The target was the YfcL protein from Alteromonadaceae: MTEQQFIAYIEEIEQHFHQTVAEGSEQELFVSSYLNGHFDLMVSRALNLGIYSTEALDKAVRESLQQAFDNKELEPDDQQQVIRLWQRLNP

The starting antibody Fv, numbered sequentially along its heavy (HC) and light (LC) chains, was: VH: EVQLVESGGGLVKPGGSLRLSCAASGFTFSDYNMHWVRQTPEKRLEWVATINPTGSTTYFPDSVKGRFTISRDNAKNSLYLQMNSLRAEDTAVYYCARQGGSDGEEPIAVMIVWGQGTTVTVSS VL: DIVMTQTPLSLSVTPGQPASISCKSSQRVDEDFGETFLNWYLQKPGQSPQLLIYYVSKRASGVPDRFSGSGSGTDFTLKISRVEAEDVGVYYCMQHDPSQITFGGGTKVEIK

Predicted starting complex, target first:
Amino acid sequence: MTEQQFIAYIEEIEQHFHQTVAEGSEQELFVSSYLNGHFDLMVSRALNLGIYSTEALDKAVRESLQQAFDNKELEPDDQQQVIRLWQRLNP
Amino acid sequence: EVQLVESGGGLVKPGGSLRLSCAASGFTFSDYNMHWVRQTPEKRLEWVATINPTGSTTYFPDSVKGRFTISRDNAKNSLYLQMNSLRAEDTAVYYCARQGGSDGEEPIAVMIVWGQGTTVTVSS
Amino acid sequence: DIVMTQTPLSLSVTPGQPASISCKSSQRVDEDFGETFLNWYLQKPGQSPQLLIYYVSKRASGVPDRFSGSGSGTDFTLKISRVEAEDVGVYYCMQHDPSQITFGGGTKVEIK
Repeated sequence: MTEQQFIAYIEEIEQHFHQTVAEGSEQELFVSSYLNGHFDLMVSRALNLGIYSTEALDKAVRESLQQAFDNKELEPDDQQQVIRLWQRLNP
Repeated sequence: EVQLVESGGGLVKPGGSLRLSCAASGFTFSDYNMHWVRQTPEKRLEWVATINPTGSTTYFPDSVKGRFTISRDNAKNSLYLQMNSLRAEDTAVYYCARQGGSDGEEPIAVMIVWGQGTTVTVSS
Repeated sequence: DIVMTQTPLSLSVTPGQPASISCKSSQRVDEDFGETFLNWYLQKPGQSPQLLIYYVSKRASGVPDRFSGSGSGTDFTLKISRVEAEDVGVYYCMQHDPSQITFGGGTKVEIK
């Protein structure tokens, strides 16, 4: 896709993160903020490399999360909530 | 059919300035990341600059940062390199290069198409 | 900064014989977006560089299968199973990191 199409896709996902800040429960905000950090890092790396692919971004986000899970940053229930959130935002 | 043609090279004194151009044809220029890469007399290849499709974001190595500026005019299918405060070590053949697109036909994040180069000589 | 070191600097090969070129990086070449951005270019005499291998091991369009790439981490290799006269030129490895693009110093391949 074009850079502009890729950015529009990113902005749509960022809108969901903003809604959770305004409307989410404490747990929803925790899960959303955790995912948002990984998402933002992978988006920054994609833009720096000139990669405008939602498929490539999805793969990178999943790998970034899995690395953090392997380092035991989150309890298993929280890990599942993060993955479900990503699946919902990125069908 | 896909072509990149550099121009604007020449002889310039240390401290001088030079503007290189790259004319693109045979593809939708405005969809692609573009680069400048130089080849020294010792045949080393050095990345010099990168610009995103809209021209809003640019990248440089420390060796040229603050001295070189990359720009593009998508309406003219043209890429530019403004080189200021030139030094003898900037002497090289300068190539423009197109990165692969994200349309699935080419590998992404790879320099696929190169121009023929234009020679810059910085000498007293 | 990531330094790419190629060996040998020069290689003289009898036609039909194999050739092997090493590229070693000073730091790991990161896997980004499921791929390792380590590429190989060939510059034939009087020509611009042309893409040969991308993502460590994938051949660019029109590149014969006698060319193969391999490696991971800091150690990468380009192999030519049977060198032909048209393979003469300078071979460069290249890494593409989000902050920098760096090339190896080149390996000149000649026919003896």

Every structure and binding outcome here was computed, and none was measured.

## Variant 1

Swapping I to L at HC position 108 and P to E at LC position 98 greatly strengthened predicted binding. HC L108 rested against target I51, as the isoleucine had. LC P98 had touched target L49, whereas the glutamate lay along target R45 and formed a salt bridge with it, while LC D32 lost its own bridge to that arginine. The new charge pairing was a plausible source of the gain, though neither swap was tested alone. Both were carried forward.

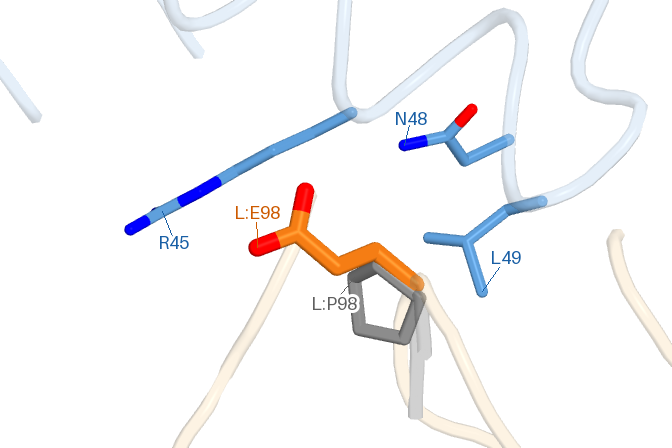
P to E at LC position 98 beside target R45, N48 and L49, with the old side chain gray, the new one orange and the target blue. Only one of the repeated predictions is pictured each time, with dashes for its possible hydrogen bonds; some don't hold up in repeat predictions, and the text doesn't count them.

## Variant 2

Swapping F to R at LC position 33 brought a large loss in predicted affinity. The phenylalanine had covered target R45, A46, L49, I51, A56 and A60, a mostly nonpolar patch. The variant could not be placed reliably on the target, so its contacts were unknown. A positive charge probably suited neither the greasy surface nor the nearby target R45. LC F33 stayed.

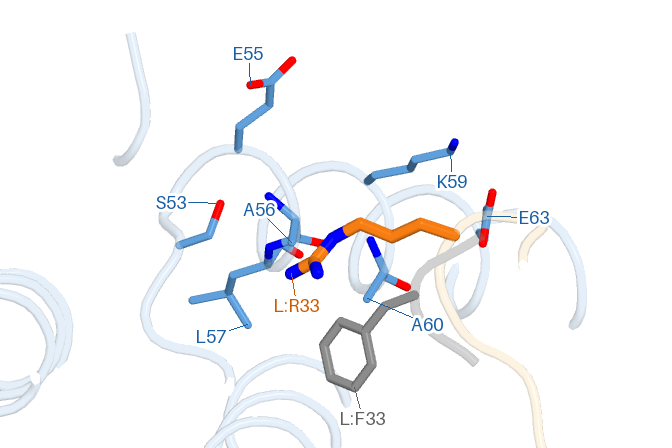
F to R at LC position 33, laid onto the earlier design's pose near target A56, K59 and A60.

## Variant 3

With N to W at HC position 33, D to L at LC position 30 and H to R at LC position 96, predicted binding went up. HC W33 kept the asparagine's hydrogen bond to target Y52 and spread its large ring over target N48, L49, G50 and Y52. LC L30 grazed target L49 where the aspartate had made no lasting contact, and LC R96 leaned on that leucine as the histidine had.

Elsewhere, LC D32 regained its salt bridge and LC E98 reached target L49, while HC N52 and P53 loosened from target E3. The tryptophan's broader coverage may have helped, but its share could not be separated. All three swaps were kept.

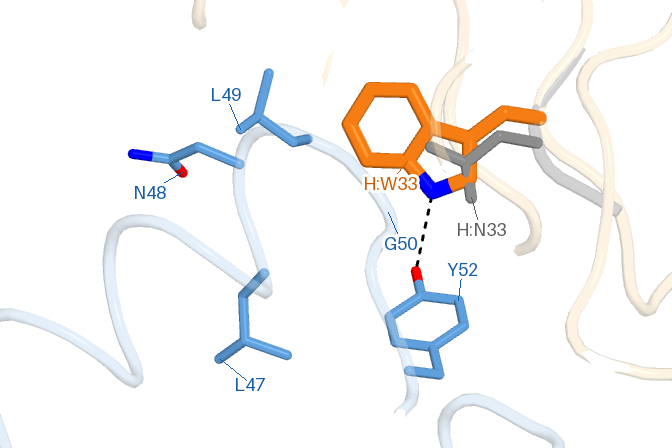
N to W at HC position 33, with target N48, L49, G50 and Y52.

## Variant 4

Assessed with D to S at HC position 31, Y to R at HC position 59 and S to M at HC position 102, the binder was predicted to perform like the best design so far. HC position 31 only brushed target T2 either way. HC R59 bonded to the backbone of target N48, a residue the tyrosine had grazed. HC M102 traded the serine's hydrogen bonds to the target M1 and Y52 backbone for packing against target T2. Gains and losses may have cancelled, and the swaps were dropped.

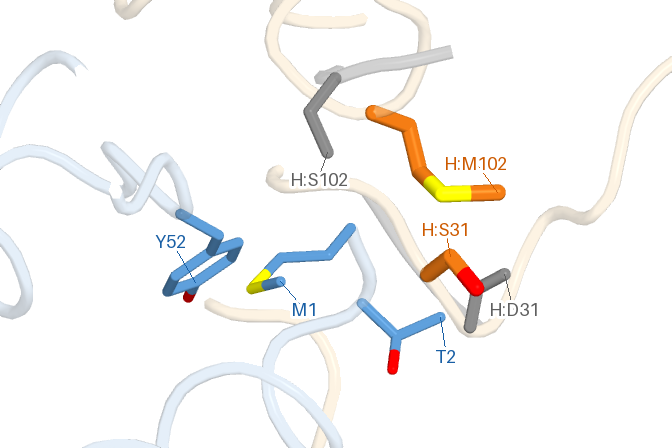
S to M at HC position 102 and D to S at HC position 31, with target M1, T2 and Y52.

## Variant 5

Taken together, F to M at LC position 33 and E to Y at LC position 98 appeared to disfavor modelled binding. The methionine reached most of the phenylalanine's patch but missed target L49. The tyrosine still lay against target R45, N48 and L49, with a hydrogen bond to R45 replacing the glutamate's to N48. LC D32 also lost its salt bridge. Thinner packing or weaker charge pairing could have been responsible, and neither swap was kept.

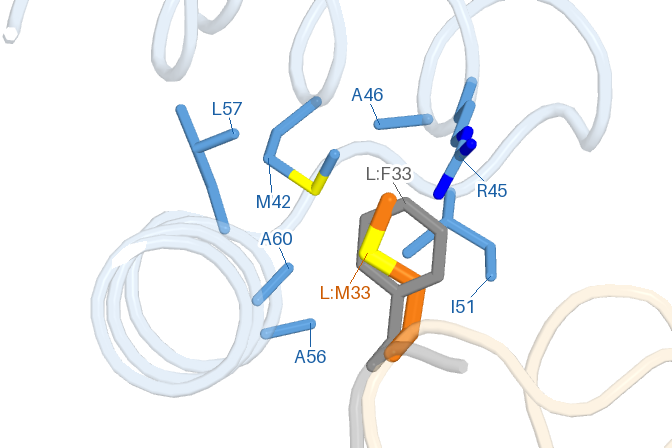
F to M at LC position 33, with target R45, A46, I51, A56 and A60.

## Variant 6

The binder bearing R to H at LC position 96 was predicted to fall far below the best design so far. The arginine had pressed against target L49, and restoring histidine left no dependable model of the complex. This single swap suggested that the arginine mattered in this background, although histidine had been tolerated in earlier designs. The contact with L49 did not explain so large an effect. LC R96 stayed.

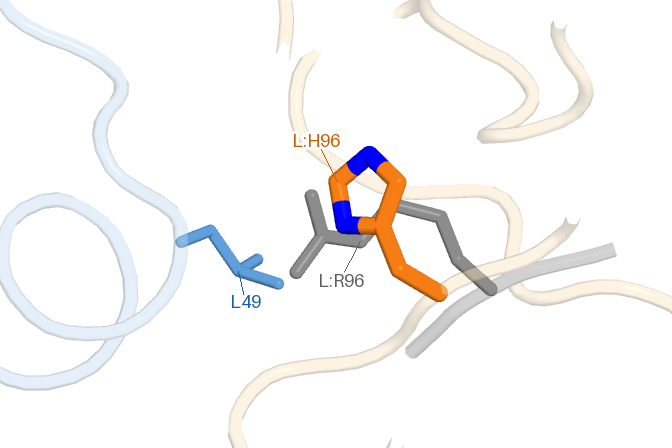
R to H at LC position 96, beside target L49.

## Variant 7

Swapping P to L at HC position 53 and L to F at HC position 108 left predicted binding about unchanged. HC L53 settled against target E3 and Y52, which the proline had only skimmed, and HC F108 added target A56 to the existing contact with target I51. However, HC W33 lost its packing on target Y52, and LC F37 its packing on target I51. The larger side chains seemed to gain at their neighbors' expense, and neither was adopted.

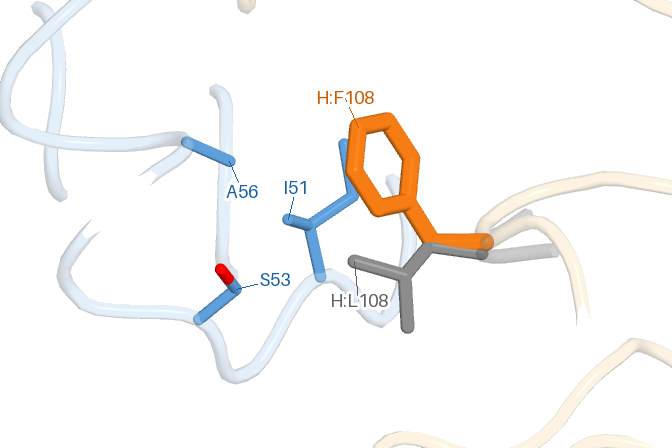
L to F at HC position 108, with target I51, S53 and A56.

## Variant 8

Swapping S to D at HC position 102 and I to D at HC position 112 gave a loss in predicted affinity. HC D102 bonded to target M1 backbone to backbone and touched target S53, but lacked the serine's bond to the target Y52 backbone. HC position 112 made no lasting target contact in either form, so any cost there was probably indirect, perhaps through the shape of the loop. Both swaps were discarded.

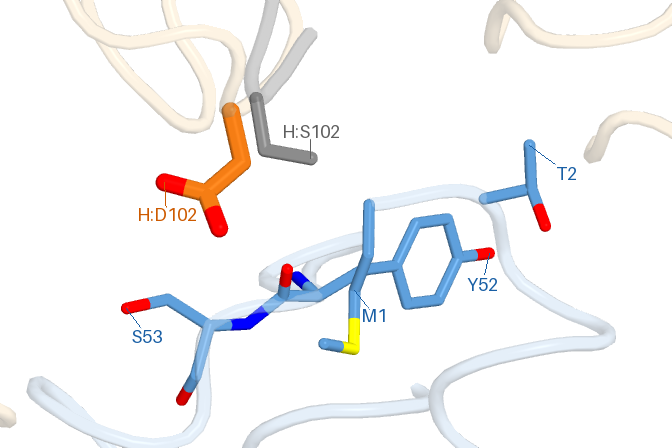
S to D at HC position 102, with target M1, Y52 and S53.

## Variant 9

With F to M at LC position 37, predicted binding went down. The phenylalanine had sat against target I51, which the methionine scarcely reached. Both side chains are nonpolar, so the ring's breadth and rigidity probably made the difference. LC F37 stayed.

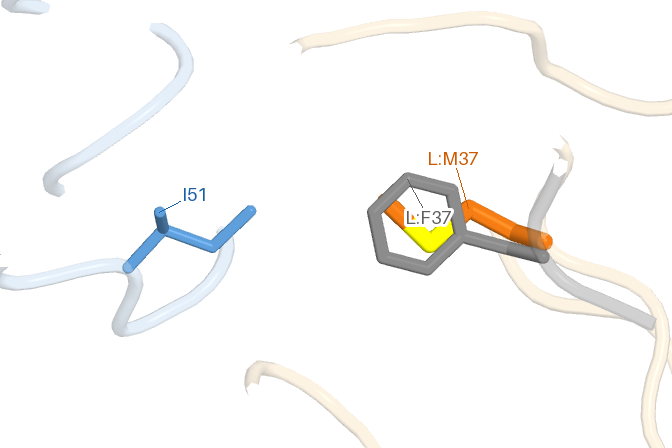
F to M at LC position 37, beside target I51.

## Variant 10

Assessed with D to T at HC position 31, L to P at LC position 30 and F to Y at LC position 33, the binder was predicted to trail the best design so far by a wide margin. HC T31 still brushed target T2, and LC P30 lost the leucine's light touch on target L49. LC Y33 kept the phenylalanine's patch, adding target L57 and hydrogen bonds to the backbone of target M42 and A46.

These richer contacts did not explain the result. Proline may have strained the loop, or burying the hydroxyl may have cost more than its bonds returned. None of the swaps was kept.

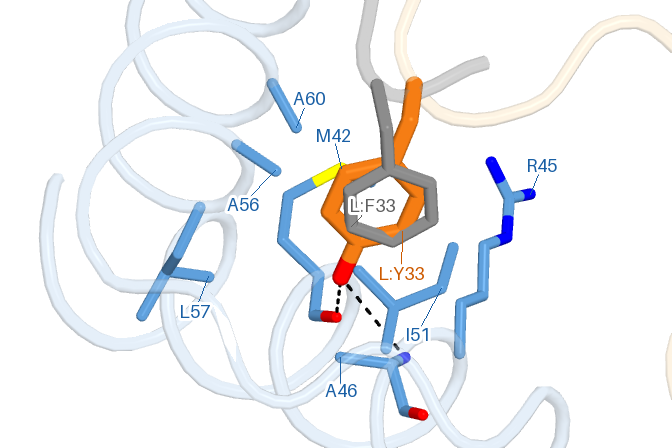
F to Y at LC position 33, with target M42, A46, I51 and L57.

## Variant 11

Taken as a pair, L to D at HC position 108 and D to N at LC position 97 appeared to disfavor computed binding. HC D108 still met target I51, and LC position 97 grazed target L49 before and after. Holding a carboxylate against isoleucine sheds water without supplying a polar partner, which was one plausible cause. The pair was set aside.

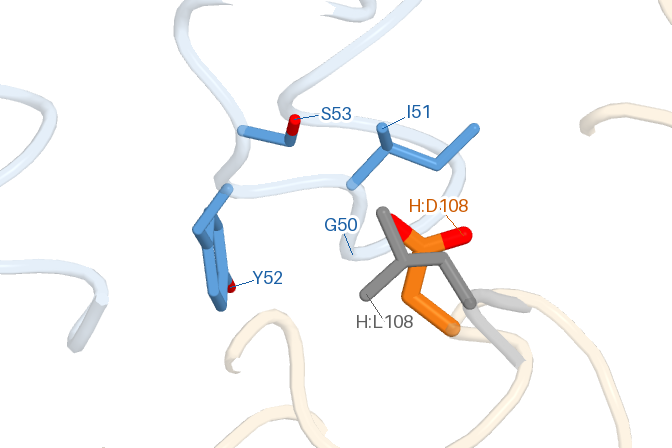
L to D at HC position 108, with target G50, I51, Y52 and S53.

## Variant 12

Swapping D to F at LC position 32 strengthened predicted binding. The aspartate had offered a salt bridge to target R45, whereas the ring lay across target M42, R45, A46, L49, I51 and A60. Its neighbor LC F33 ceded target R45, A46 and L49 but held I51, A56 and A60. LC F37 also gained target L49, and HC S102 a backbone-to-backbone bond with target M1. Two rings sharing the nonpolar patch were apparently worth more than the salt bridge. The swap was carried forward.

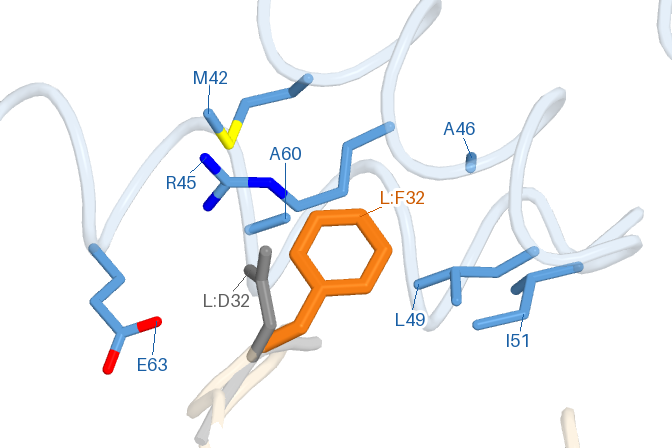
D to F at LC position 32, with target M42, R45, A46, L49, I51 and A60.

## Variant 13

Swapping S to R at HC position 102, F to W at LC position 32 and R to N at LC position 96 produced a large loss in predicted affinity. LC W32 covered the same residues as the phenylalanine. HC R102 gave up the serine's bonds to target M1 and Y52 without finding another partner, and the shorter LC N96 hardly reached target L49. Either loss could have mattered, and a cost from the bulkier ring was not excluded. All three were dropped.

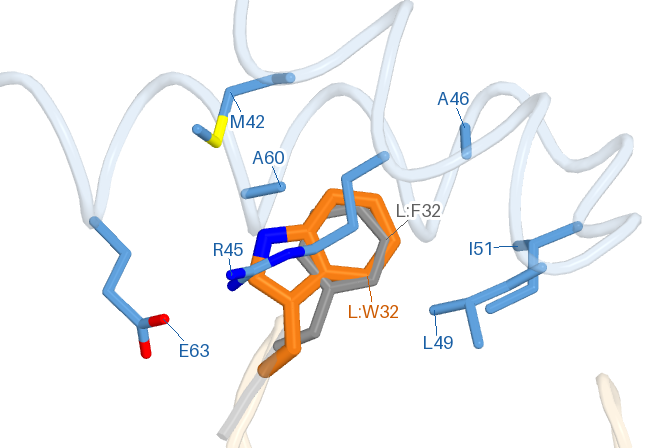
F to W at LC position 32, with target M42, R45, L49 and I51.

## Variant 14

With Y to D at HC position 59, S to T at HC position 102 and F to V at LC position 33, modelled binding went down. HC D59 lost the tyrosine's hydrogen bond to target N48, while HC T102, which also carries a hydroxyl, preserved bonds to target M1 and Y52. The small LC V33 kept target A56 but missed I51 and A60. The two shortened side chains were the likelier causes, and no swap was retained.

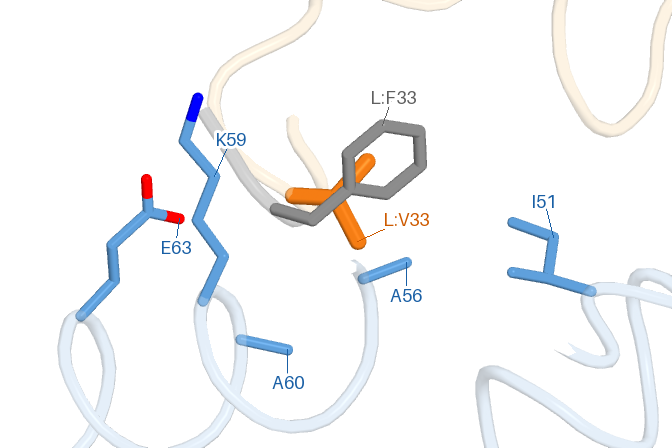
F to V at LC position 33, with target I51, A56 and A60.

## Variant 15

Assessed with A to R at HC position 109 and D to M at LC position 97, the binder was predicted to do far worse than the best design so far. HC A109 had nestled against target I51, and LC D97 had skimmed target L49. No trustworthy complex emerged to show new contacts. A long, charged arginine may not have fitted the alanine's space, though the methionine could also have contributed. Neither was kept.

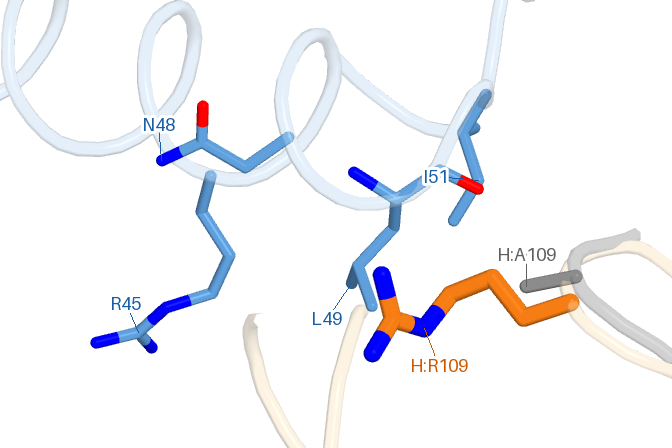
A to R at HC position 109, laid onto the earlier design's pose near target R45, N48, L49 and I51.

## Variant 16

The binder bearing S to F at HC position 102, L to F at HC position 108 and R to W at LC position 96 greatly underperformed the best design so far in predicted binding. HC F102 touched target M1 and T2 but lost the serine's hydrogen bonds. HC F108 kept target I51 and added S53, and LC W96 remained on target L49. Meanwhile HC W33 and LC E98 slipped off target L49, and HC A109 off target I51. The added rings may have crowded the interface, and all were discarded.

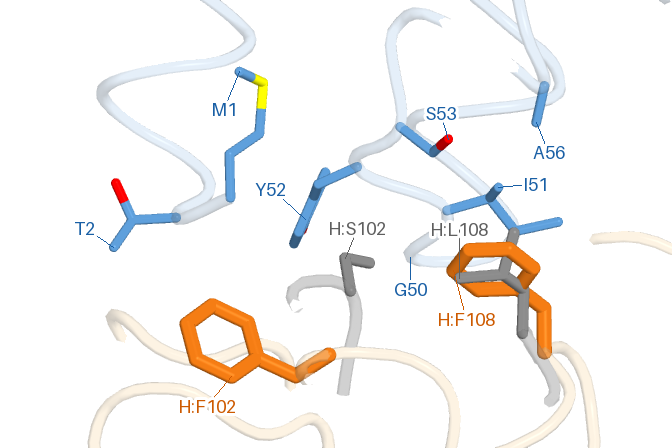
S to F at HC position 102 and L to F at HC position 108, with target M1, T2, I51 and S53.

## The final design

Variant 12 was the best overall, with a confidently modelled interface and far better predicted binding than the start: VH: EVQLVESGGGLVKPGGSLRLSCAASGFTFSDYWMHWVRQTPEKRLEWVATINPTGSTTYFPDSVKGRFTISRDNAKNSLYLQMNSLRAEDTAVYYCARQGGSDGEEPLAVMIVWGQGTTVTVSS VL: DIVMTQTPLSLSVTPGQPASISCKSSQRVLEFFGETFLNWYLQKPGQSPQLLIYYVSKRASGVPDRFSGSGSGTDFTLKISRVEAEDVGVYYCMQRDESQITFGGGTKVEIK

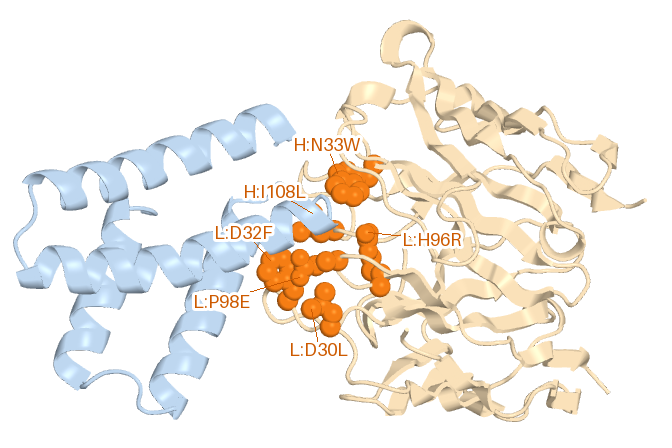
The final complex, with the target pale blue, the binder pale orange and side chains that differ from the start as orange spheres.

## What this target wants

The predictions favored broad nonpolar cover over target L49 and I51 and the adjoining helical surface. Aromatic rings at LC positions 32, 33 and 37 supplied much of it, alongside HC W33, the aliphatic HC L108 and LC L30, and the small HC A109. They also favored keeping arginine at LC position 96, against target L49.

Around that center, the favored design made polar contacts. LC E98 paired with target R45 and N48, HC Y59 bonded to target N48, and HC Q99 bonded to the target L49 backbone. A small hydroxyl-bearing residue at HC position 102 held the target backbone at M1 and Y52.

The clearest predicted things to avoid were arginine at LC position 33, methionine at LC position 37 and a return to histidine at LC position 96. Combined swaps also cautioned, less directly, against charges beside target I51, other replacements for LC F33, and added bulk that displaced a neighbor's contacts.